Researcher: The target is a ubiquitin-like domain-containing protein from Didymodactylos carnosus, possibly a single domain of it: MALVDTAVYFDYSIKMIQLRPSDKLFDIENTLKNDLEVDMNVHHIQFFDNRVGKYVNLDENYFNGANELLLWSKNAIIELQVVSQQEQQQQQQGIDIIF

The starting binder is a nanobody: QVQLVESGGGLVQPGGSLRLSCAASGSTGIVIYNGWYRQAPGKQRELVAHITNPGRINYADSVKGRFTISRDNAKNTVYLQMNSLKPEDTAVYYCNEILWSGGDTYFRIGDPDTSWGQGTQVTVSS

Here is the predicted structure of the unmutated complex.
């Protein structure tokens, strides 16, 4: 069972991690907390969905495992970005976010 | 080993345009980041524009609306279209590329240990 290569953009950095194909939102959040010390109380995870050409908020109803995110990804890499609540509000107003 | 070669720099009058190119050869692995940086004499290298795979783009405030970054994946080439050039844009422009070849790795954006070109001089003067 192949691990899923994932790029995580956060705080002017790129961290390459590997997820399990069955990983759900909770598993991904735990990985980011442990590996990047992300405070999920004030941050959200966004995924670049190649089907729509933009970052979307991940929630538990969006996908059934990281294998689905991989299918919707470009170049066989899941691309995630970690944004603060303030940055998310800026996106909803059309304001660019610099990661 | 990756080699990045910038081209397209030169001398131009204020208000003019230049298009920089950054051609990558010898790439192995997956491109996860491309960036254009610049460094004027006596100043620190600063970010101008960058683009990620699959295509998120950011610009420095000083160039928004005047500069456009783009990537041609088939040619392994990144471009910087520079319009409405000002004397303050005078600098050596460097391209940057981050390649990932597997494993758990960490990259700081702008890190000198990633792939960089030799630079191309842009001079904006009347």
């Amino acid at each position: 069972m192949a691990l899923v290569d994932t790029a995580v953009y956060f705080d002017y950095s790129i961290k390459m991690i590997q997820l399990r194909p069955s990983d759900k939102l909770f598993d991904i959040e735990n990985t980011l907390k442990n590996d990047l010390e992300v405070d999920m109380n004030v941050h959200h995870i966004q995924f670049f969905d190649n089907r729509v050409g933009k970052y979307v908020n991940l929630d538990e109803n969006y996908f059934n495992g990281a294998n689905e995110l991989l299918l919707w990804s470009k170049n066989a890499i899941i691309e995630l970005q970690v944004v603060s609540q303030q940055e998310q509000q800026q996106q909803q107003q059309g304001i660019d976010i610099i990661f | 080993q990756v080699q990045l070669v910038e081209s397209g720099g030169g001398l131009v009058q204020p208000g003019g345009s230049l298009r920089l190119s950054c051609a990558a050869s010898g790439s192995t692995g997956i491109v996860i980041y491309n960036g254009w940086y610049r460094q004027a004499p006596g100043k620190q290298r600063e970010l101008v524009a960058h683009i990620t795979n699959p295509g998120r783009i950011n610009y420095a405030d000083s160039v928004k609306g005047r500069f456009t970054i783009s990537r041609d994946n088939a040619k392994n080439t990144v471009y910087l279209q520079m319009n409405s050039l000002k004397p303050e844009d005078t600098a050596v422009y460097y391209c940057n590329e981050i390649l990932w070849s597997g494993g758990d790795t960490y990259f700081r954006i702008g890190d000198p240990d990633t792939s960089w070109g030799q630079g191309t001089q842009v001079t904006v003067s009347s």

Where does it sit?

Modeller: Its CDR3 loop pairs backbone to backbone with target residues Tyr12, Ile14 and Met16, while CDR1 packs alongside. CDR2 covers target Tyr9, Phe48, Asn75 and Glu79 and meets the tail ending at Phe99. Numbering is sequential along each chain, with no antibody scheme. All structures and outcomes here are computed predictions, plausible but unconfirmed by measurement. Each variant is compared with its parent, the best design so far.

Researcher: What do the replacements P54A in CDR2 and F107P in CDR3 do?

Modeller: The variant ranks far lower, with no reliable pose. In the parent, Pro54 rests against target Phe48, Lys74 and Glu79, and Phe107 pairs with the backbone of target Ile14. Proline lacks an amide hydrogen and may break that pairing, though neither replacement is isolated.

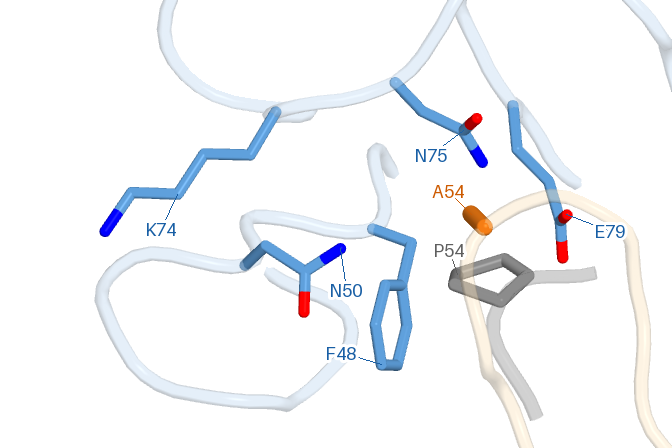
P54A near target Phe48, Lys74 and Glu79, with the old side chain gray, the new one orange and target residues blue. These views use one predicted model apiece and draw its polar contacts as dashes; the discussion ignores those that don't recur across predictions.

Researcher: And Y106V with I109L, both in CDR3?

Modeller: Predicted binding is about the same. Val106 loses tyrosine's hydrogen bond to target Ser13 but still touches Lys15. Leu109, similarly sized and hydrophobic, preserves isoleucine's packing with target Tyr12, Ile14 and Phe99.

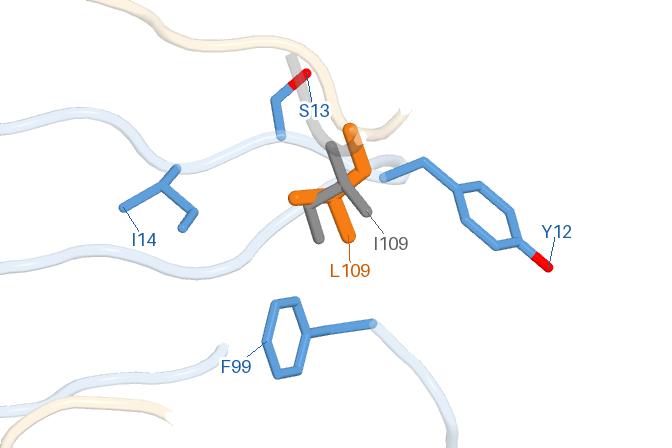
I109L beside target Tyr12, Ile14 and Phe99.

Researcher: What about G103Y with F107N, in the same loop?

Modeller: This is a far poorer predicted binder, and its placement is uncertain. The parent's Gly103 only grazes target Met16. Asparagine favors strands less than phenylalanine and may unsettle the pairing with target Ile14, but the new tyrosine could contribute.

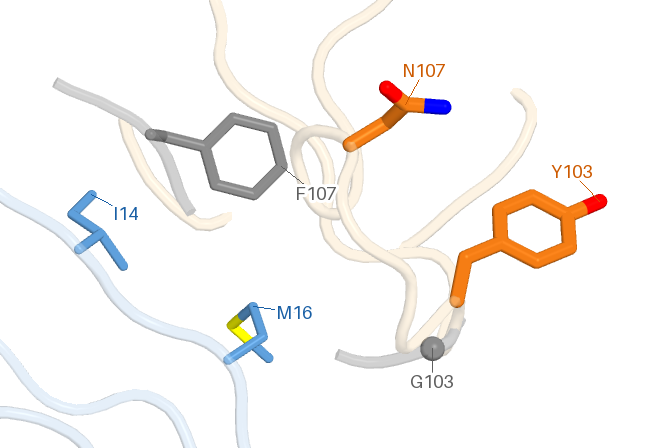
F107N and G103Y laid onto the parent's pose, near target Ile14 and Met16.

Researcher: How do Y106S and R108I fare?

Modeller: They rank level with the parent. Both old side chains hydrogen-bond to target Ser13. Ser106 bonds to target Lys15 instead, and Ile108 makes little contact, so the original bonds look dispensable.

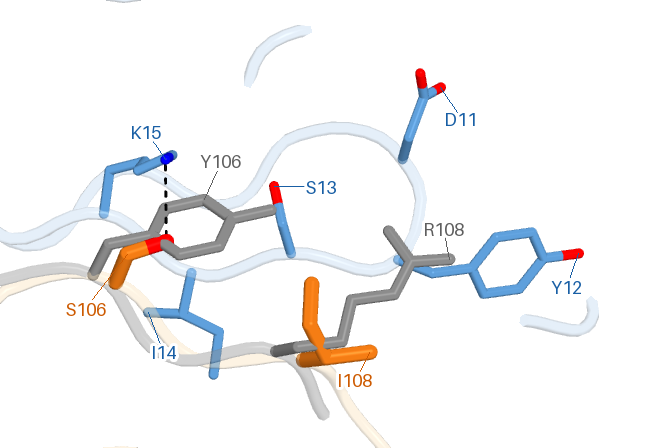
Y106S and R108I along target Asp11 to Lys15.

Researcher: What happens with P54L and G103F?

Modeller: The variant ranks higher and becomes the parent. Leu54 packs against target Phe48, Asn75 and Glu79 and adds a backbone hydrogen bond to that glutamate, which proline cannot donate. Phe103 finds no lasting contact. The contacts point toward position 54, without separating the replacements.

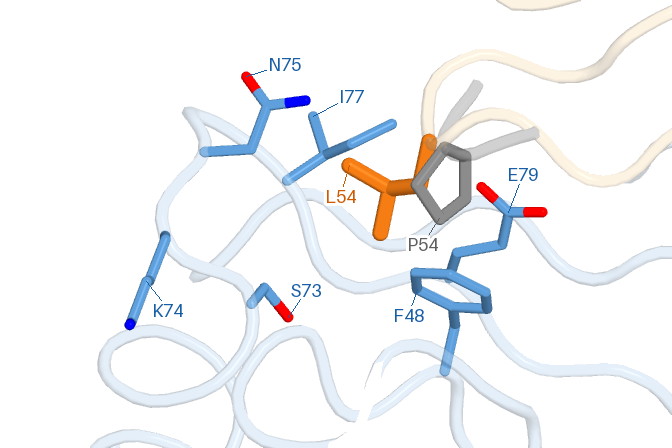
P54L among target Phe48, Asn75 and Glu79.

Researcher: And I32R in CDR1, with T105I in CDR3?

Modeller: Binding is predicted to be far weaker, and no dependable pose emerges. The parent's Ile32 lies on target Ile14 and Met16, a hydrophobic patch probably ill suited to a charge. Ile105 also lacks the hydroxyl that threonine offers target Lys15. Either change could matter.

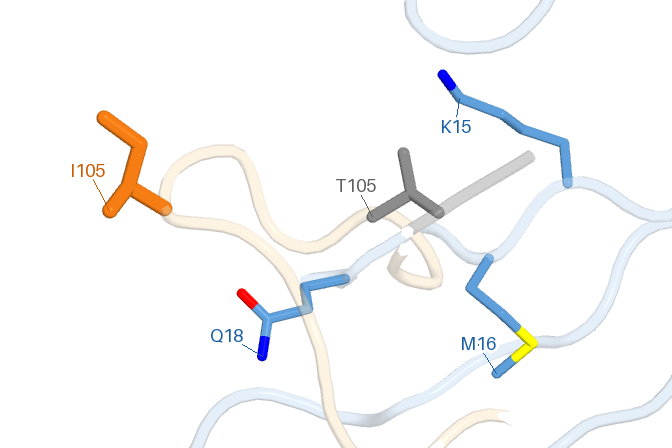
T105I laid onto the parent's pose, beside target Lys15, Met16 and Gln18.

Researcher: What of T52S and L54G in CDR2?

Modeller: The ranking hardly moves. Ser52 keeps threonine's packing on target Tyr9 and Phe99 and its hydrogen bond to target Glu79. Gly54 loses leucine's packing but retains the backbone bond, suggesting that this bond matters more than bulk.

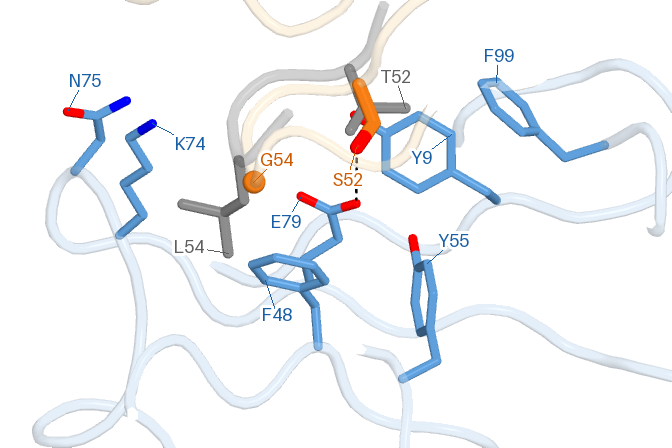
L54G and T52S near target Tyr9, Phe48, Glu79 and Phe99.

Researcher: Suppose CDR3 takes T105P, Y106P and F107R.

Modeller: That ranks far lower and cannot be placed with confidence. In the parent, these residues run along target Ser13 to Met16, making backbone bonds. Consecutive prolines plausibly distort that strand, and the aromatic ring at 107 goes too.

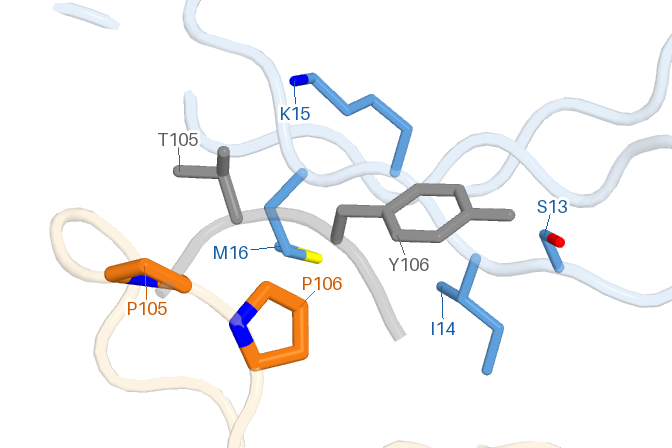
T105P and Y106P laid onto the parent's pose, along target Ser13 to Met16.

Researcher: How about N53Y with L54I?

Modeller: This variant is predicted to bind more tightly, and both replacements carry forward. Asn53 hydrogen-bonds to target Asn75, whereas Tyr53 packs against target Asn75 and Ile77 and bonds to the backbone of target Ala76. Its own backbone joins that of Ile54 in bonding to target Glu79. These gains may outweigh hydrogen bonds lost by binder Arg56 and Asn58.

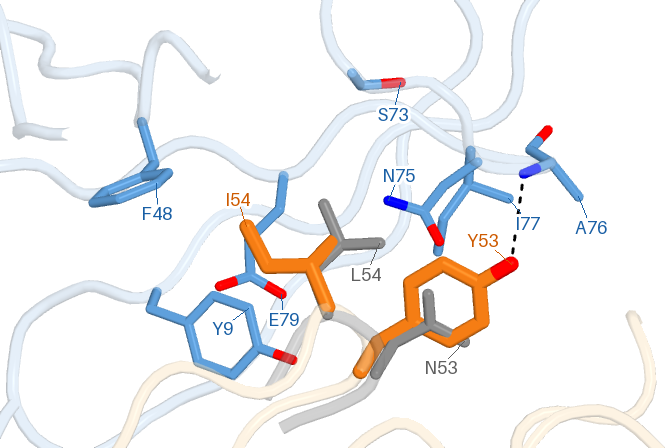
L54I and N53Y near target Asn75, Ala76, Ile77 and Glu79.

Researcher: And H50Y and R56I in CDR2, with F107Y?

Modeller: It is a comparable predicted binder, so the parent stays. Tyr50 keeps histidine's contact with target Phe99 and adds a hydrogen bond to its backbone. Ile56 touches target Phe48 and Tyr55 as arginine does, so the charge seems unnecessary. Tyr107, still aromatic, stays paired with target Ile14.

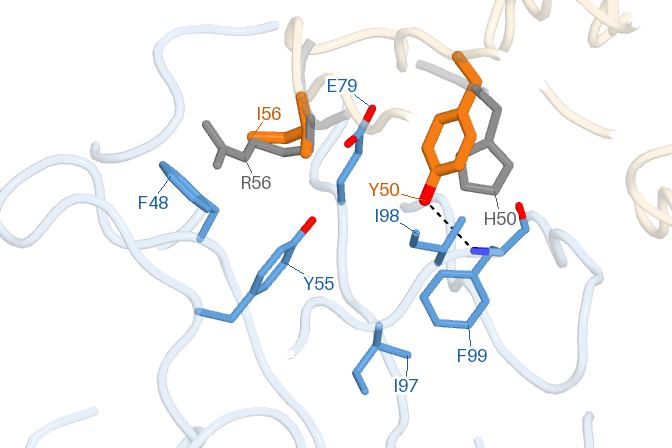
R56I and H50Y beside target Phe48, Tyr55 and Phe99.

Researcher: What follows from F103G, T105P and I109N?

Modeller: The variant ranks far lower, and its pose shifts. Pro105 loses threonine's bonds to target Lys15 and Met16. Asn109 gives up isoleucine's pairing with target Tyr12 and its packing on target Ile14 and Phe99, a surface that probably disfavors polar groups. Position 103 has no stable contact either way.

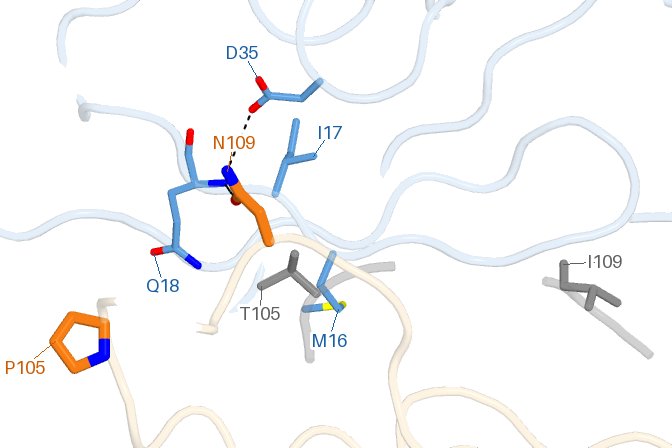
I109N and T105P, with the parent laid onto the new pose, near target Met16, Ile17 and Asp35.

Researcher: What about I30L in CDR1 and Y59G in CDR2?

Modeller: Predicted binding is essentially unchanged. Leu30 packs against target Ile77, which isoleucine only brushes, while Gly59 loses the backbone bond to target Asp96. The effects may cancel, or both may be small.

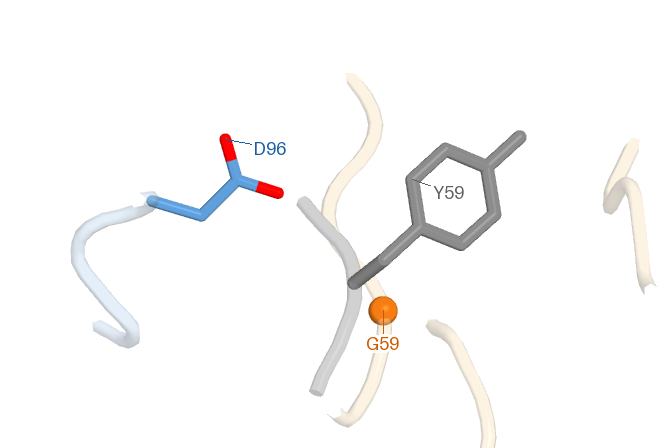
Y59G beside target Asp96.

Researcher: How does I54F with F107V compare?

Modeller: It is a far poorer predicted binder. Phe54 keeps isoleucine's contacts and adds target Phe48 and Ser73, and Val107 remains paired with target Ile14. Neighboring CDR2 contacts rearrange, but nothing clearly explains so large a drop.

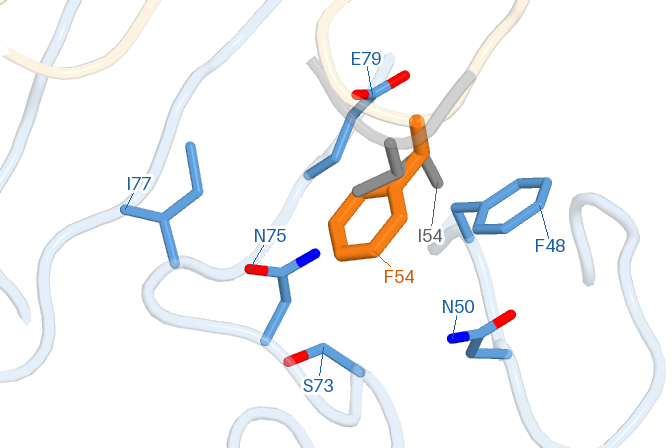
I54F among target Phe48, Ser73, Asn75 and Glu79.

Researcher: And F103G, D104E and T105Q in CDR3?

Modeller: Together they rank higher, giving a new parent. Unlike Asp104, the longer Glu104 reaches target Ile17, although it nears the like charge of target Asp35. Gln105 keeps the backbone pairing with target Met16 but loses the bond to target Lys15, and the restored Gly103 skims the surface. Binder Phe107 and Ile109 gain packing, so the whole loop may sit better.

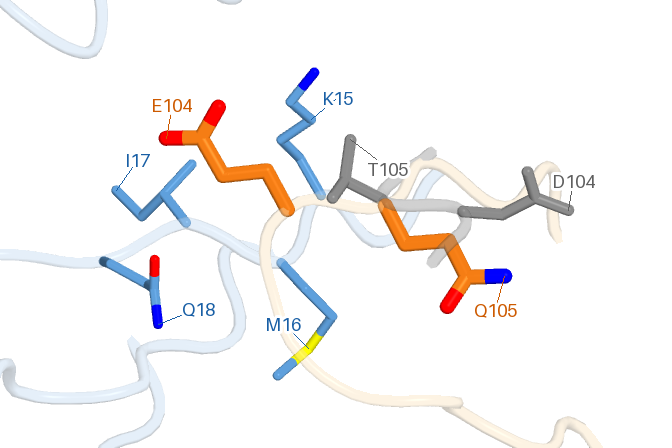
T105Q and D104E along target Lys15 to Gln18.

Researcher: What do R56F, E104H and R108Y give?

Modeller: Much weaker predicted binding. Phe56 extends arginine's packing from target Phe48 to Tyr55 and Phe99, and His104 still touches target Ile17. However, Tyr108 loses hydrogen bonds to target Asp11 and Ser13, and contacts with target Gly94 and Asp96 disappear. Since Ile108 is tolerated earlier, losing Arg108's bonds is probably not the whole explanation.

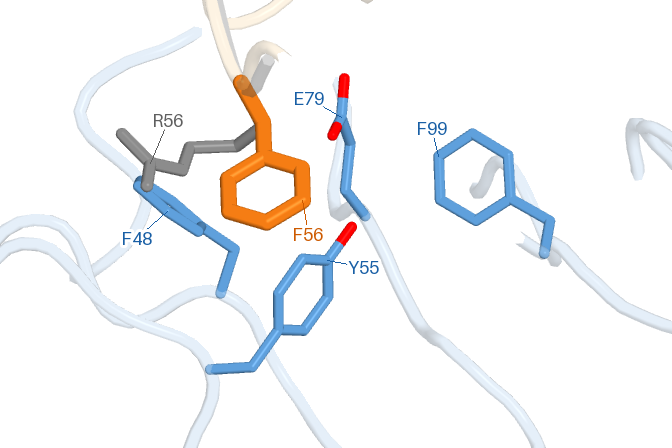
R56F near target Phe48, Tyr55 and Phe99.

Researcher: And I54L with F107V?

Modeller: That ranks lower. Leu54 retains isoleucine's contacts, while Val107 keeps the backbone bond to target Ile14 but loses phenylalanine's packing there, as does binder Ile32. Both valine variants fall, hinting that the ring helps, although each also changes position 54.

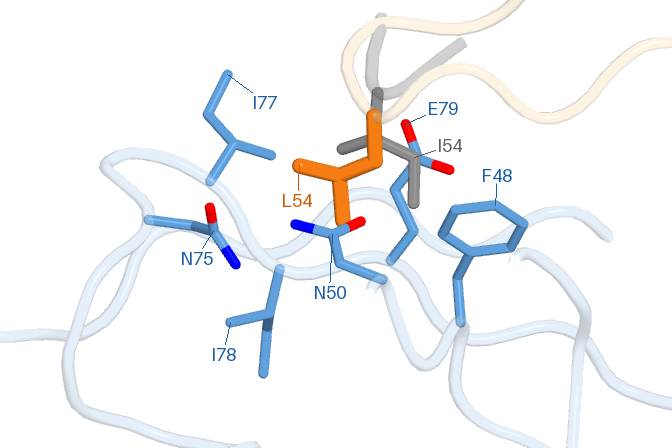
I54L among target Phe48, Asn75, Ile78 and Glu79.

Researcher: What happens with T52Y, I54P and R108Y?

Modeller: The variant is predicted to bind far more weakly. Target Glu79 loses hydrogen bonds from binder positions 52, 53 and 54, plausibly because tyrosine cannot place its hydroxyl as threonine does and proline has no amide hydrogen. Tyr108 also drops arginine's bonds, so the cause may be shared.

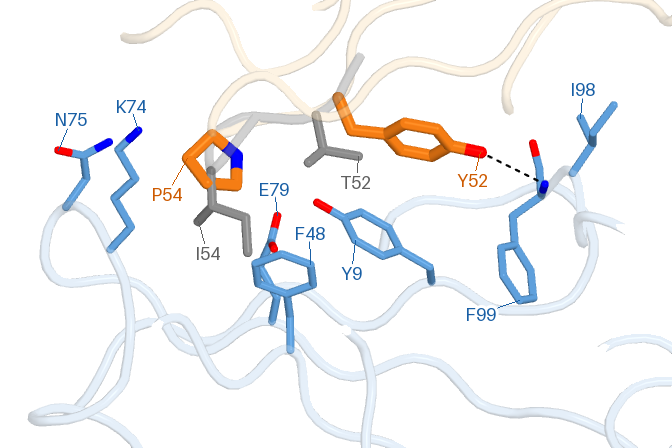
I54P and T52Y near target Tyr9, Lys74, Glu79 and Phe99.

Researcher: How about E104G and Q105P?

Modeller: They make a poorer predicted binder. Gly104 trades packing on target Ile17 for a backbone bond to target Lys15. Pro105 still pairs with target Met16, presumably through its carbonyl. The lost packing, altered loop flexibility or lost contacts with target Asp96 might be responsible.

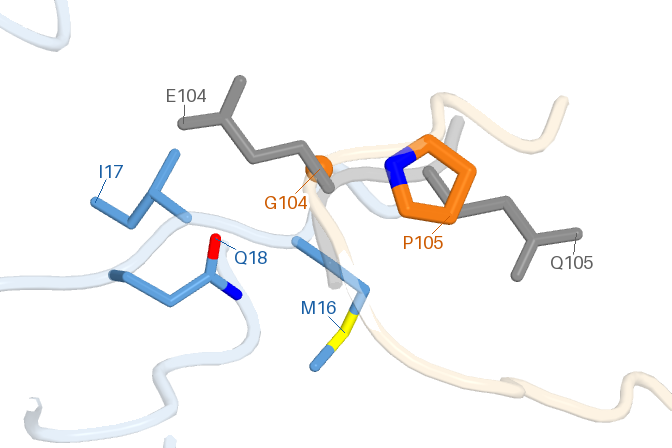
Q105P and E104G beside target Met16, Ile17 and Gln18.

Researcher: And Y53W with I109F?

Modeller: This ranks far lower. Trp53 still lies against target Asn75 and Ile77, but both it and binder Thr52 lose their bonds to target Glu79. Phe109 keeps isoleucine's contacts except with target Tyr9. Either larger side chain may nudge its loop out of place.

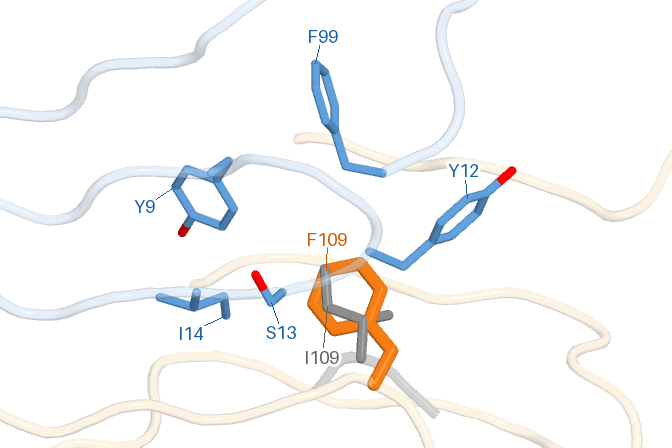
I109F among target Tyr9, Tyr12, Ile14 and Phe99.

Researcher: Which design is best overall?

Modeller: The one carrying N53Y, P54I, D104E and T105Q relative to the start, with position 103 back at glycine. It ranks far higher than the starting nanobody, and its interface is confidently predicted: QVQLVESGGGLVQPGGSLRLSCAASGSTGIVIYNGWYRQAPGKQRELVAHITYIGRINYADSVKGRFTISRDNAKNTVYLQMNSLKPEDTAVYYCNEILWSGGEQYFRIGDPDTSWGQGTQVTVSS

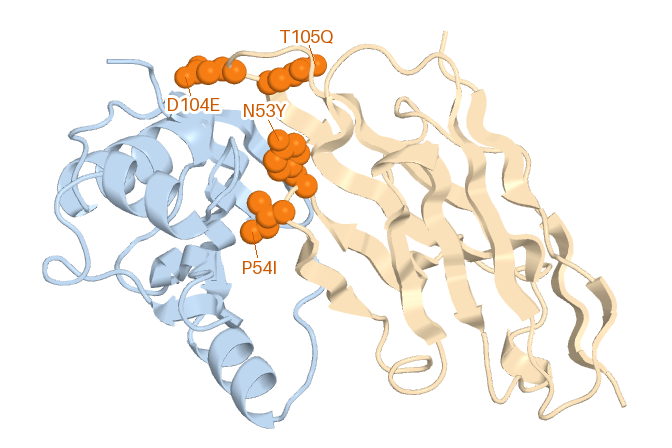
The final complex, with the target pale blue, the binder pale orange and side chains that differ from the start as orange spheres.

Researcher: So what does this target want from a binder?

Modeller: The predictions favor two anchors, though these preferences are inferred from combined replacements. One is a CDR3 strand whose positions 105, 107 and 109 pair with target Met16, Ile14 and Tyr12. It does best with an aromatic residue at 107, isoleucine or leucine at 109, and Glu104 and Gln105 leading in. Binder Ile32, Tyr33 and Trp100 cover the adjoining hydrophobic surface.

The other is CDR2 donating hydrogen bonds to target Glu79, with a small hydroxyl side chain at 52, tyrosine at 53 and a free backbone amide at 54, where isoleucine serves well. Binder positions 30, 50, 56, 59, 106 and 108 tolerate some change.

The predictions disfavor proline at 54 or within the CDR3 strand, charge at 32, a polar residue at 109, tyrosine at 108, and larger rings at 52, 53, 54 or 109. They favor extra packing mainly when both anchors stay intact.